Q: The target is the S-Ena type endospore appendage from Bacillaceae, with this sequence: MKVNIPTEMSGPIVCNSTCGNLLLTDQVPSLKIWKARISMDATVTISVFNSAMSTASVRVLVNRNDESPVEFSVPSGNTLSATVDAAESIIVFGIDTGRTEGKYYLEVCFPVICDDKRKKKKINKKNATRNPAIVK

The starting binder is this nanobody: QVQLVESGGGLVQAGGSLRLSCAASGFISRYVIMNWFRRAPGKEREFVAAISRFDDRTFYTDSVQGRFTISRDHAKNTVSLQMNSLRPEDTAVYYCAAGNYFPGIDPDYWGQGTRVTVSA

A: Every structure and effect on binding described here is a model's prediction, not a laboratory measurement.

Q: Numbering each chain sequentially, what does the binder mutation Tyr101→Asp do in CDR3?

A: Tyr101 only grazes the target's Ser30 and Lys32. The variant comes out ahead in the prediction and becomes the incumbent, the design to build on. Asp101 just brushes target Ser30, while binder Phe54 gains contact with target Glu71. The faint contacts at position 101 do not explain the gain.

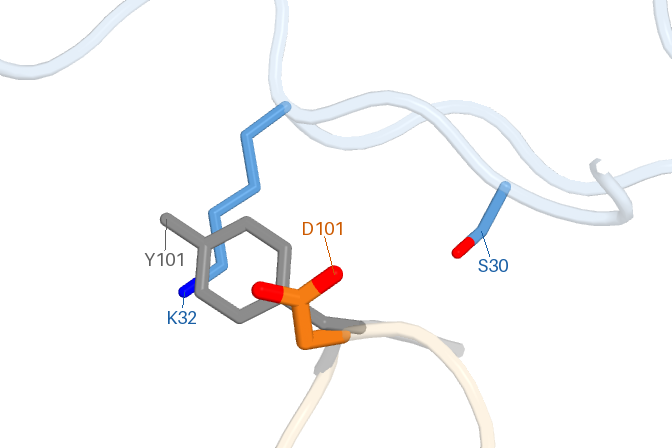
Tyr101→Asp, with the old side chain gray, the new one orange, and target Ser30 and Lys32 blue. Each close-up shows one of several predicted models, with close polar atoms joined by dashes; the description keeps to bonds found in a majority of the models.

Q: What about Phe54→Gly in CDR2?

A: Phe54 rests against the target's Arg59, Glu71, Phe93 and Ile95. Removing its side chain is expected to hurt greatly, so the incumbent stays. The model finds no reliable placement for the variant, probably because glycine leaves bare the patch that the ring covers.

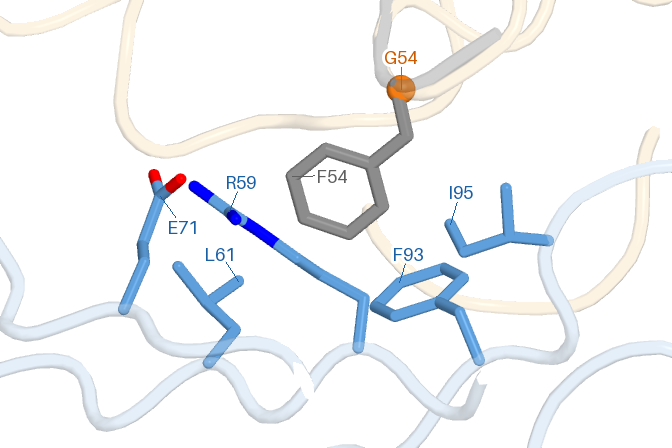
Phe54→Gly, overlaid on the earlier pose beside target Arg59, Glu71, Phe93 and Ile95.

Q: How does Ile33→Leu fare in CDR1?

A: Ile33 touches target Phe93. Predicted binding is about unchanged, and the mutation is not kept. Leucine, of similar size and hydrophobicity, makes the same contact, and gains and losses elsewhere appear to balance.

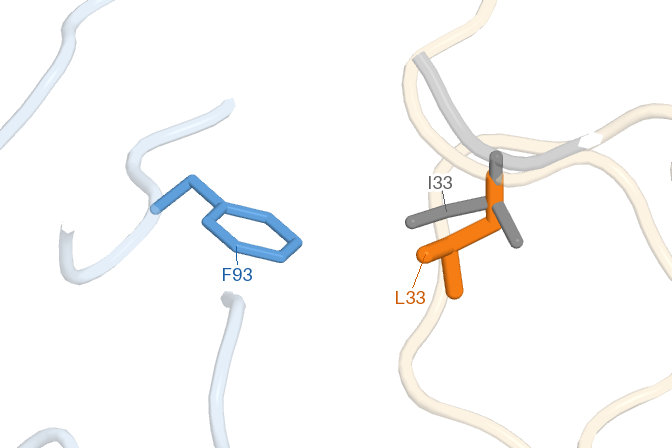
Ile33→Leu beside target Phe93.

Q: And Asp55→Tyr in CDR2?

A: Asp55 hydrogen-bonds to the backbone of target Asp96, despite their shared negative charge. The variant is far less likely to bind, by the model, and is dropped. Its placement is uncertain, but a bulky ring may fit poorly where a short side chain reaches the backbone.

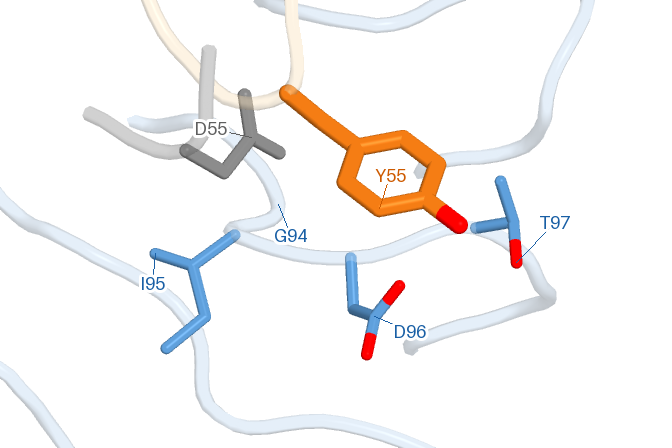
Asp55→Tyr beside the target loop from Gly94 to Thr97.

Q: What happens with Phe102→Ser in CDR3?

A: Phe102 lies along the target's Gln27, Val28 and Pro29. Serine is predicted to stabilize the complex and joins the incumbent. It touches target Val28 and hydrogen-bonds to the backbone of target Ser30 through both its own backbone and its hydroxyl. Binder Asp55, Arg57 and Phe59 also gain contacts. A polar residue may suit this stretch of accessible backbone better than an aromatic ring.

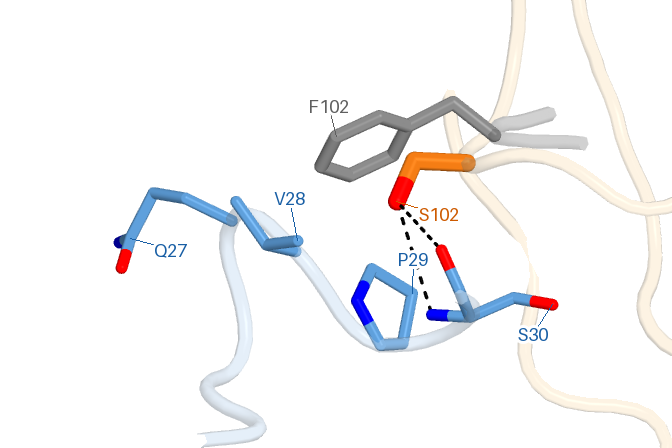
Phe102→Ser with target Gln27, Val28, Pro29 and Ser30.

Q: What of Ser29→Pro + Ser52→Ile + Asp101→Met, one in each CDR?

A: Ser29 touches target Pro69, Ser52 touches target Phe93, and Asp101 skims target Ser30 to Lys32. The combination comes out far behind in the prediction and is discarded. Proline keeps its partner, isoleucine adds target Pro29, and methionine meets target Lys32 while its backbone bonds to target Ser30. However, binder Phe27, Asp55 and Phe59 lose contacts. Those losses may outweigh the gains, though no single mutation can be blamed.

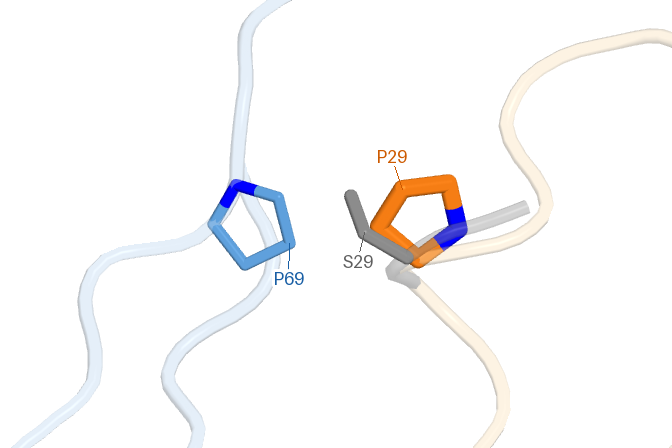
Ser29→Pro beside target Pro69.

Q: What does Phe54→Gln do?

A: In the incumbent, the ring sits against target Arg59, Glu71 and Phe93. Glutamine is predicted to destabilize the complex severely, so phenylalanine stays. No dependable pose emerges. A flexible, polar amide presumably cannot replace a broad aromatic face here.

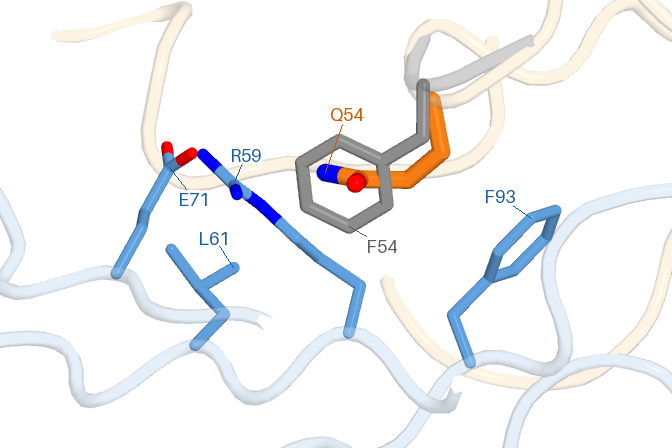
Phe54→Gln, overlaid on the earlier pose near target Arg59, Leu61, Glu71 and Phe93.

Q: How does Asp55→Tyr fare now that the binder carries Ser102?

A: Asp55 now touches target Phe93 besides bonding to the backbone of target Asp96. The mutation is again expected to hurt and is not kept. Tyrosine leans on target Ile95 and Asp96 without that hydrogen bond, binder Ser52 and Phe54 lose contacts, and binder Arg53 nears the similarly charged target Arg59. The ring seems to disturb the fit of CDR2.

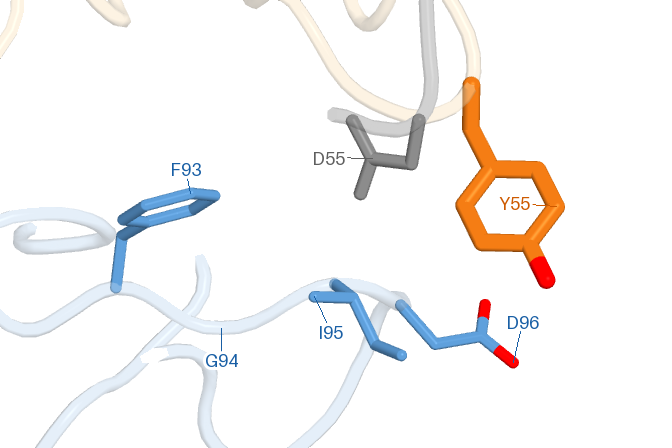
Asp55→Tyr with target Phe93, Gly94, Ile95 and Asp96.

Q: And Ser29→Asp in CDR1?

A: Ser29 rests on target Pro69. The variant comes out about level in the prediction, leaving the incumbent in place. Aspartate keeps that contact, which suggests that a short charged side chain is tolerated.

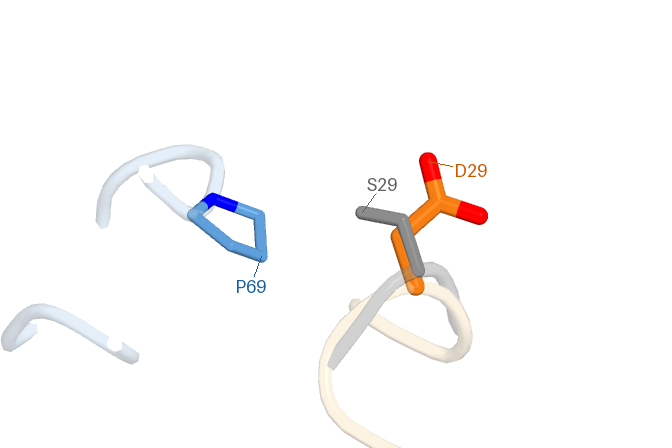
Ser29→Asp next to target Pro69.

Q: What about Arg57→Asn in CDR2?

A: Arg57 forms a salt bridge with target Asp26, hydrogen-bonds to the target backbone at Gly94 and Asp96, and lies against target Asp96 and Thr97. By the model, the variant is much less likely to bind, so arginine stays. The binder cannot be placed with confidence. Asparagine lacks the charge and is probably too short to span these loops.

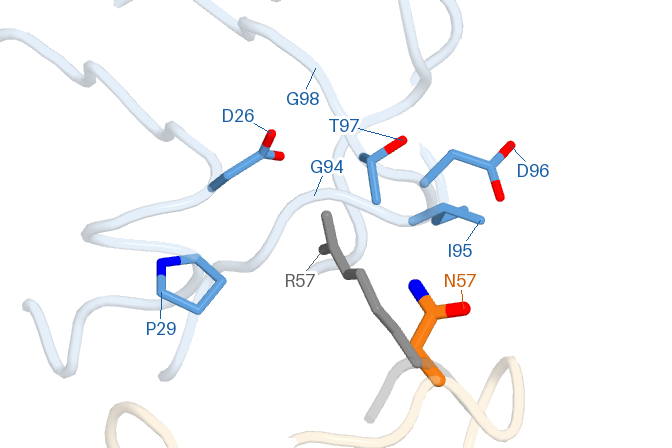
Arg57→Asn with target Asp26, Pro29 and the loop from Gly94 to Gly98.

Q: What comes of Phe54→Asn + Phe59→Arg in CDR2, together with Asn100→Ser in CDR3?

A: Phe54 covers target Arg59, Glu71 and Phe93, and Phe59 touches target Pro29. Asn100 contacts target Ile91, and its backbone bonds to target Ser30. The set is expected to hurt badly and is dropped. The binder shifts: Asn54 and Ser100 only graze the target, and the new arginine finds no steady partner. Binder Asp101 gains a salt bridge to target Lys32, but binder Arg30 lets go of target Asn63. Losing Phe54 could be enough, judging by its single mutations, though the others may contribute.

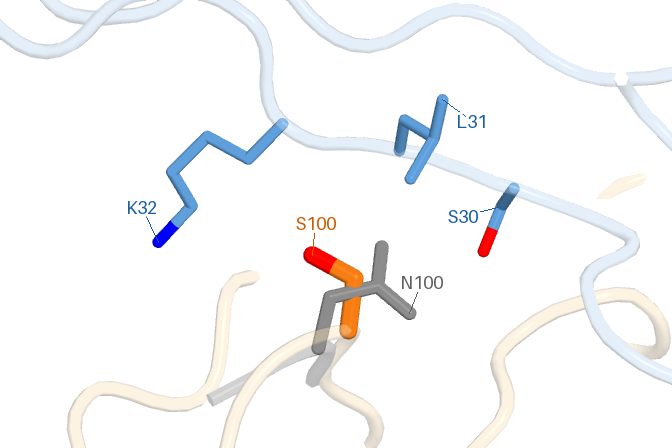
Asn100→Ser, with the old binder overlaid on the new pose, near target Ser30, Leu31 and Lys32.

Q: How about Ser29→Leu?

A: Serine's partner is still target Pro69. Leucine comes out far behind in the prediction, with no trustworthy pose, and is not kept. Since aspartate is tolerated, a larger hydrophobic group may be the problem, but the contacts do not establish this.

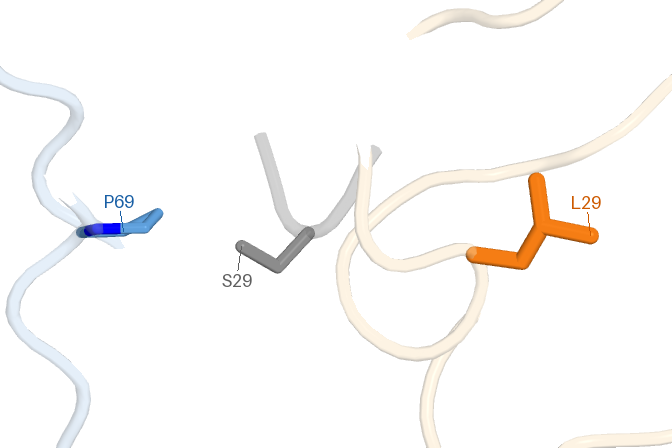
Ser29→Leu, overlaid on the earlier pose beside target Pro69.

Q: And Asp55→Phe?

A: Asp55 touches target Phe93 and bonds to the backbone of target Asp96. Phenylalanine is predicted to destabilize the complex strongly, and the incumbent stands. The model settles on no clear arrangement. As with tyrosine, a ring seems a poor substitute for a compact hydrogen-bond acceptor.

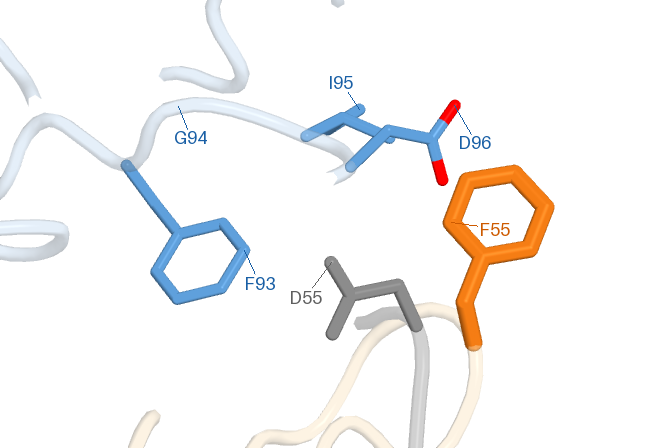
Asp55→Phe, overlaid on the earlier pose along target Phe93 to Asp96.

Q: What does Phe54→Ile + Asp101→Phe + Ser102→Phe do?

A: Phe54 meets target Arg59, Glu71 and Phe93, Asp101 brushes target Ser30 to Lys32, and Ser102 touches target Val28 and bonds to target Ser30. This variant is far less likely to bind, by the model, and is set aside. Its contacts are too uncertain to read. It removes Phe54 and overwrites both earlier gains, any of which could matter.

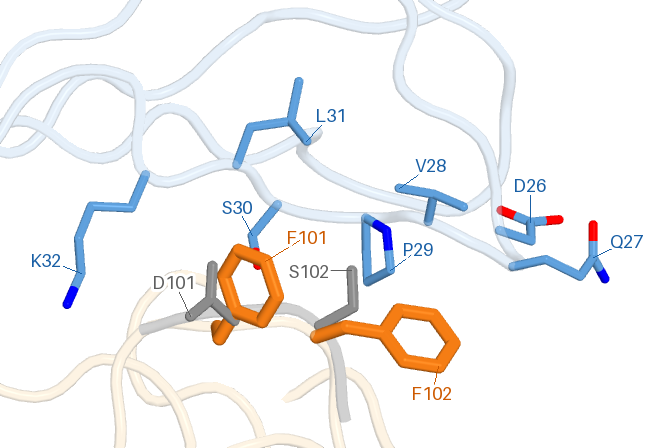
Asp101→Phe + Ser102→Phe along target Asp26 to Lys32.

Q: What about Arg30→Leu + Arg57→His + Pro103→Leu, spread across the three CDRs?

A: Arg30 forms a salt bridge with target Glu88 and hydrogen bonds with target Asn63 and Arg64. Arg57 links target Asp26 to the loop around target Asp96, and Pro103 touches target Pro29. The combination is expected to hurt greatly, so the incumbent remains. No convincing pose results. Losing the arginines' salt bridges is a plausible cause, although the mutations are not separated here.

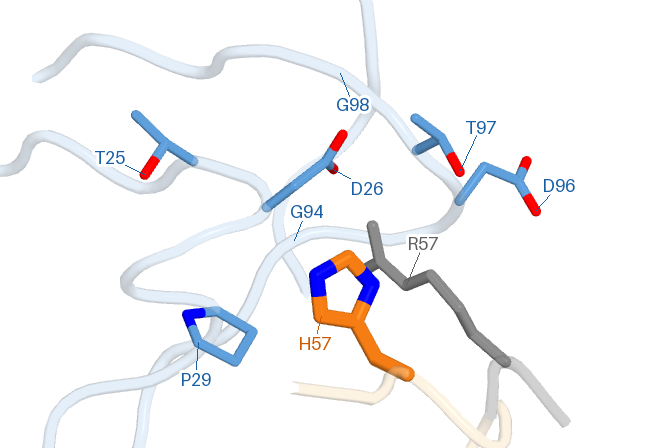
Arg57→His with target Asp26, Gly94, Asp96 and Thr97.

Q: How does Ser29→Asp + Ile33→Phe + Asn100→Thr fare?

A: Ser29 touches target Pro69, and Ile33 now touches target Ser30. Asn100 rests on target Ile91, with a backbone hydrogen bond to target Ser30. The variant is more likely to bind, by the model, and all three mutations enter the incumbent. Asp29 and Thr100 preserve the old contacts, while Phe33 reaches target Phe93 as well as Ser30. Added aromatic packing may help, and Asp29 alone is predicted to be neutral, but no one mutation can take the credit.

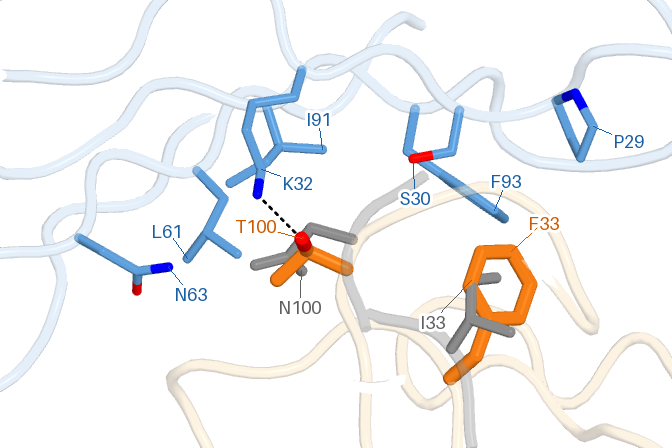
Ile33→Phe + Asn100→Thr with target Pro29, Ser30, Ile91 and Phe93.

Q: What happens with Ser52→Gln in CDR2?

A: Ser52 lies against target Phe93. Glutamine is expected to help and is carried forward. It keeps that contact and hydrogen-bonds to the backbone of target Gly94, which binder Arg57 releases. Binder Phe33 and Asp55 lose target Phe93, while Phe33 gains target Pro29 and binder Phe54 gains target Ile95. The longer polar side chain probably helps by packing and reaching the backbone at once.

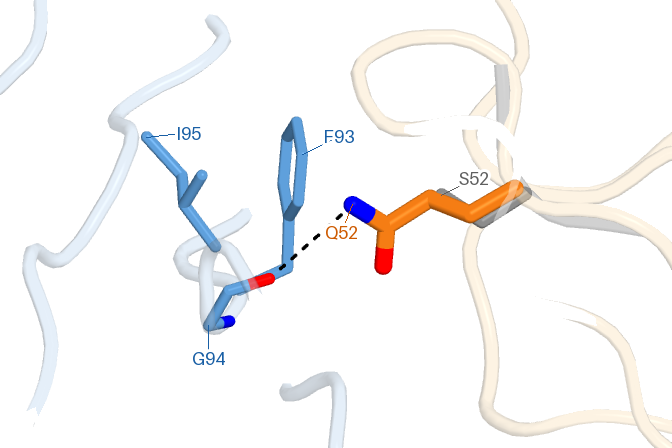
Ser52→Gln beside target Phe93, Gly94 and Ile95.

Q: And Ser102→Arg?

A: Ser102 now touches target Pro29 and bonds to the backbone of target Ser30. The prediction shows little difference, so serine stays. Arginine gives up the hydrogen bond but lies along target Val28 and Pro29, which may compensate.

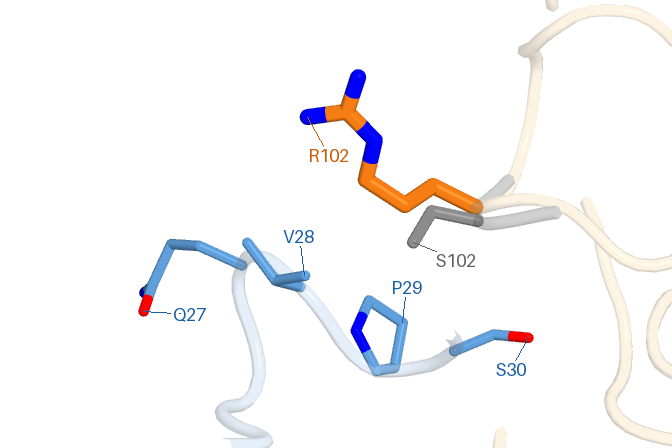
Ser102→Arg along target Gln27 to Ser30.

Q: Which design is best overall?

A: It carries Ser29→Asp + Ile33→Phe + Ser52→Gln + Asn100→Thr + Tyr101→Asp + Phe102→Ser, and comes out far ahead of the start in the prediction, with a confidently modelled interface.

Its sequence is: QVQLVESGGGLVQAGGSLRLSCAASGFIDRYVFMNWFRRAPGKEREFVAAIQRFDDRTFYTDSVQGRFTISRDHAKNTVSLQMNSLRPEDTAVYYCAAGTDSPGIDPDYWGQGTRVTVSA

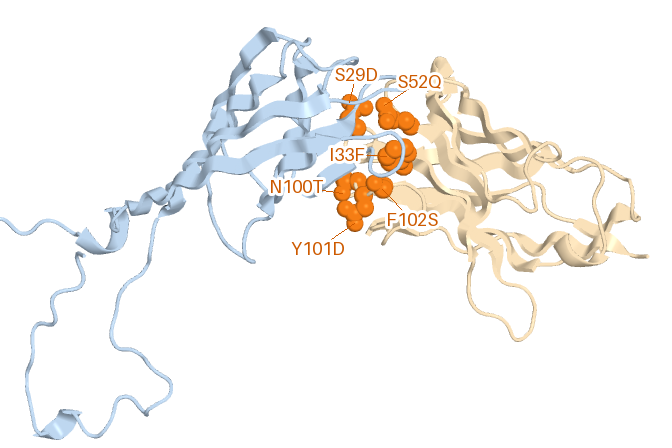
The whole final complex, with the target pale blue, the binder pale orange and the mutated side chains as orange spheres.

Q: What does this target want from a binder?

A: The predictions favor a CDR2 that covers target Phe93 and hydrogen-bonds to the loop just after it. Single mutations give the clearest support to an aromatic Phe54, a compact Asp55 accepting a bond from the backbone of target Asp96, and a long, positive Arg57 reaching target Asp26. Binder Gln52 adds a polar link to target Gly94.

In CDR3, they favor a polar residue at 102, serine or arginine, beside target Pro29, and aspartate over tyrosine at 101, for unclear reasons. Binder Phe33 on target Pro29 and Thr100 on target Ile91 are supported only as part of a combination. Binder Arg30 pairs with target Glu88 in both the starting and final models, though its contribution is never isolated.

The predictions argue against replacing Phe54 with glycine or a polar amide, putting rings at 55 or 102, swapping Arg57 for a short neutral residue, or placing leucine at 29, where serine and aspartate both fit.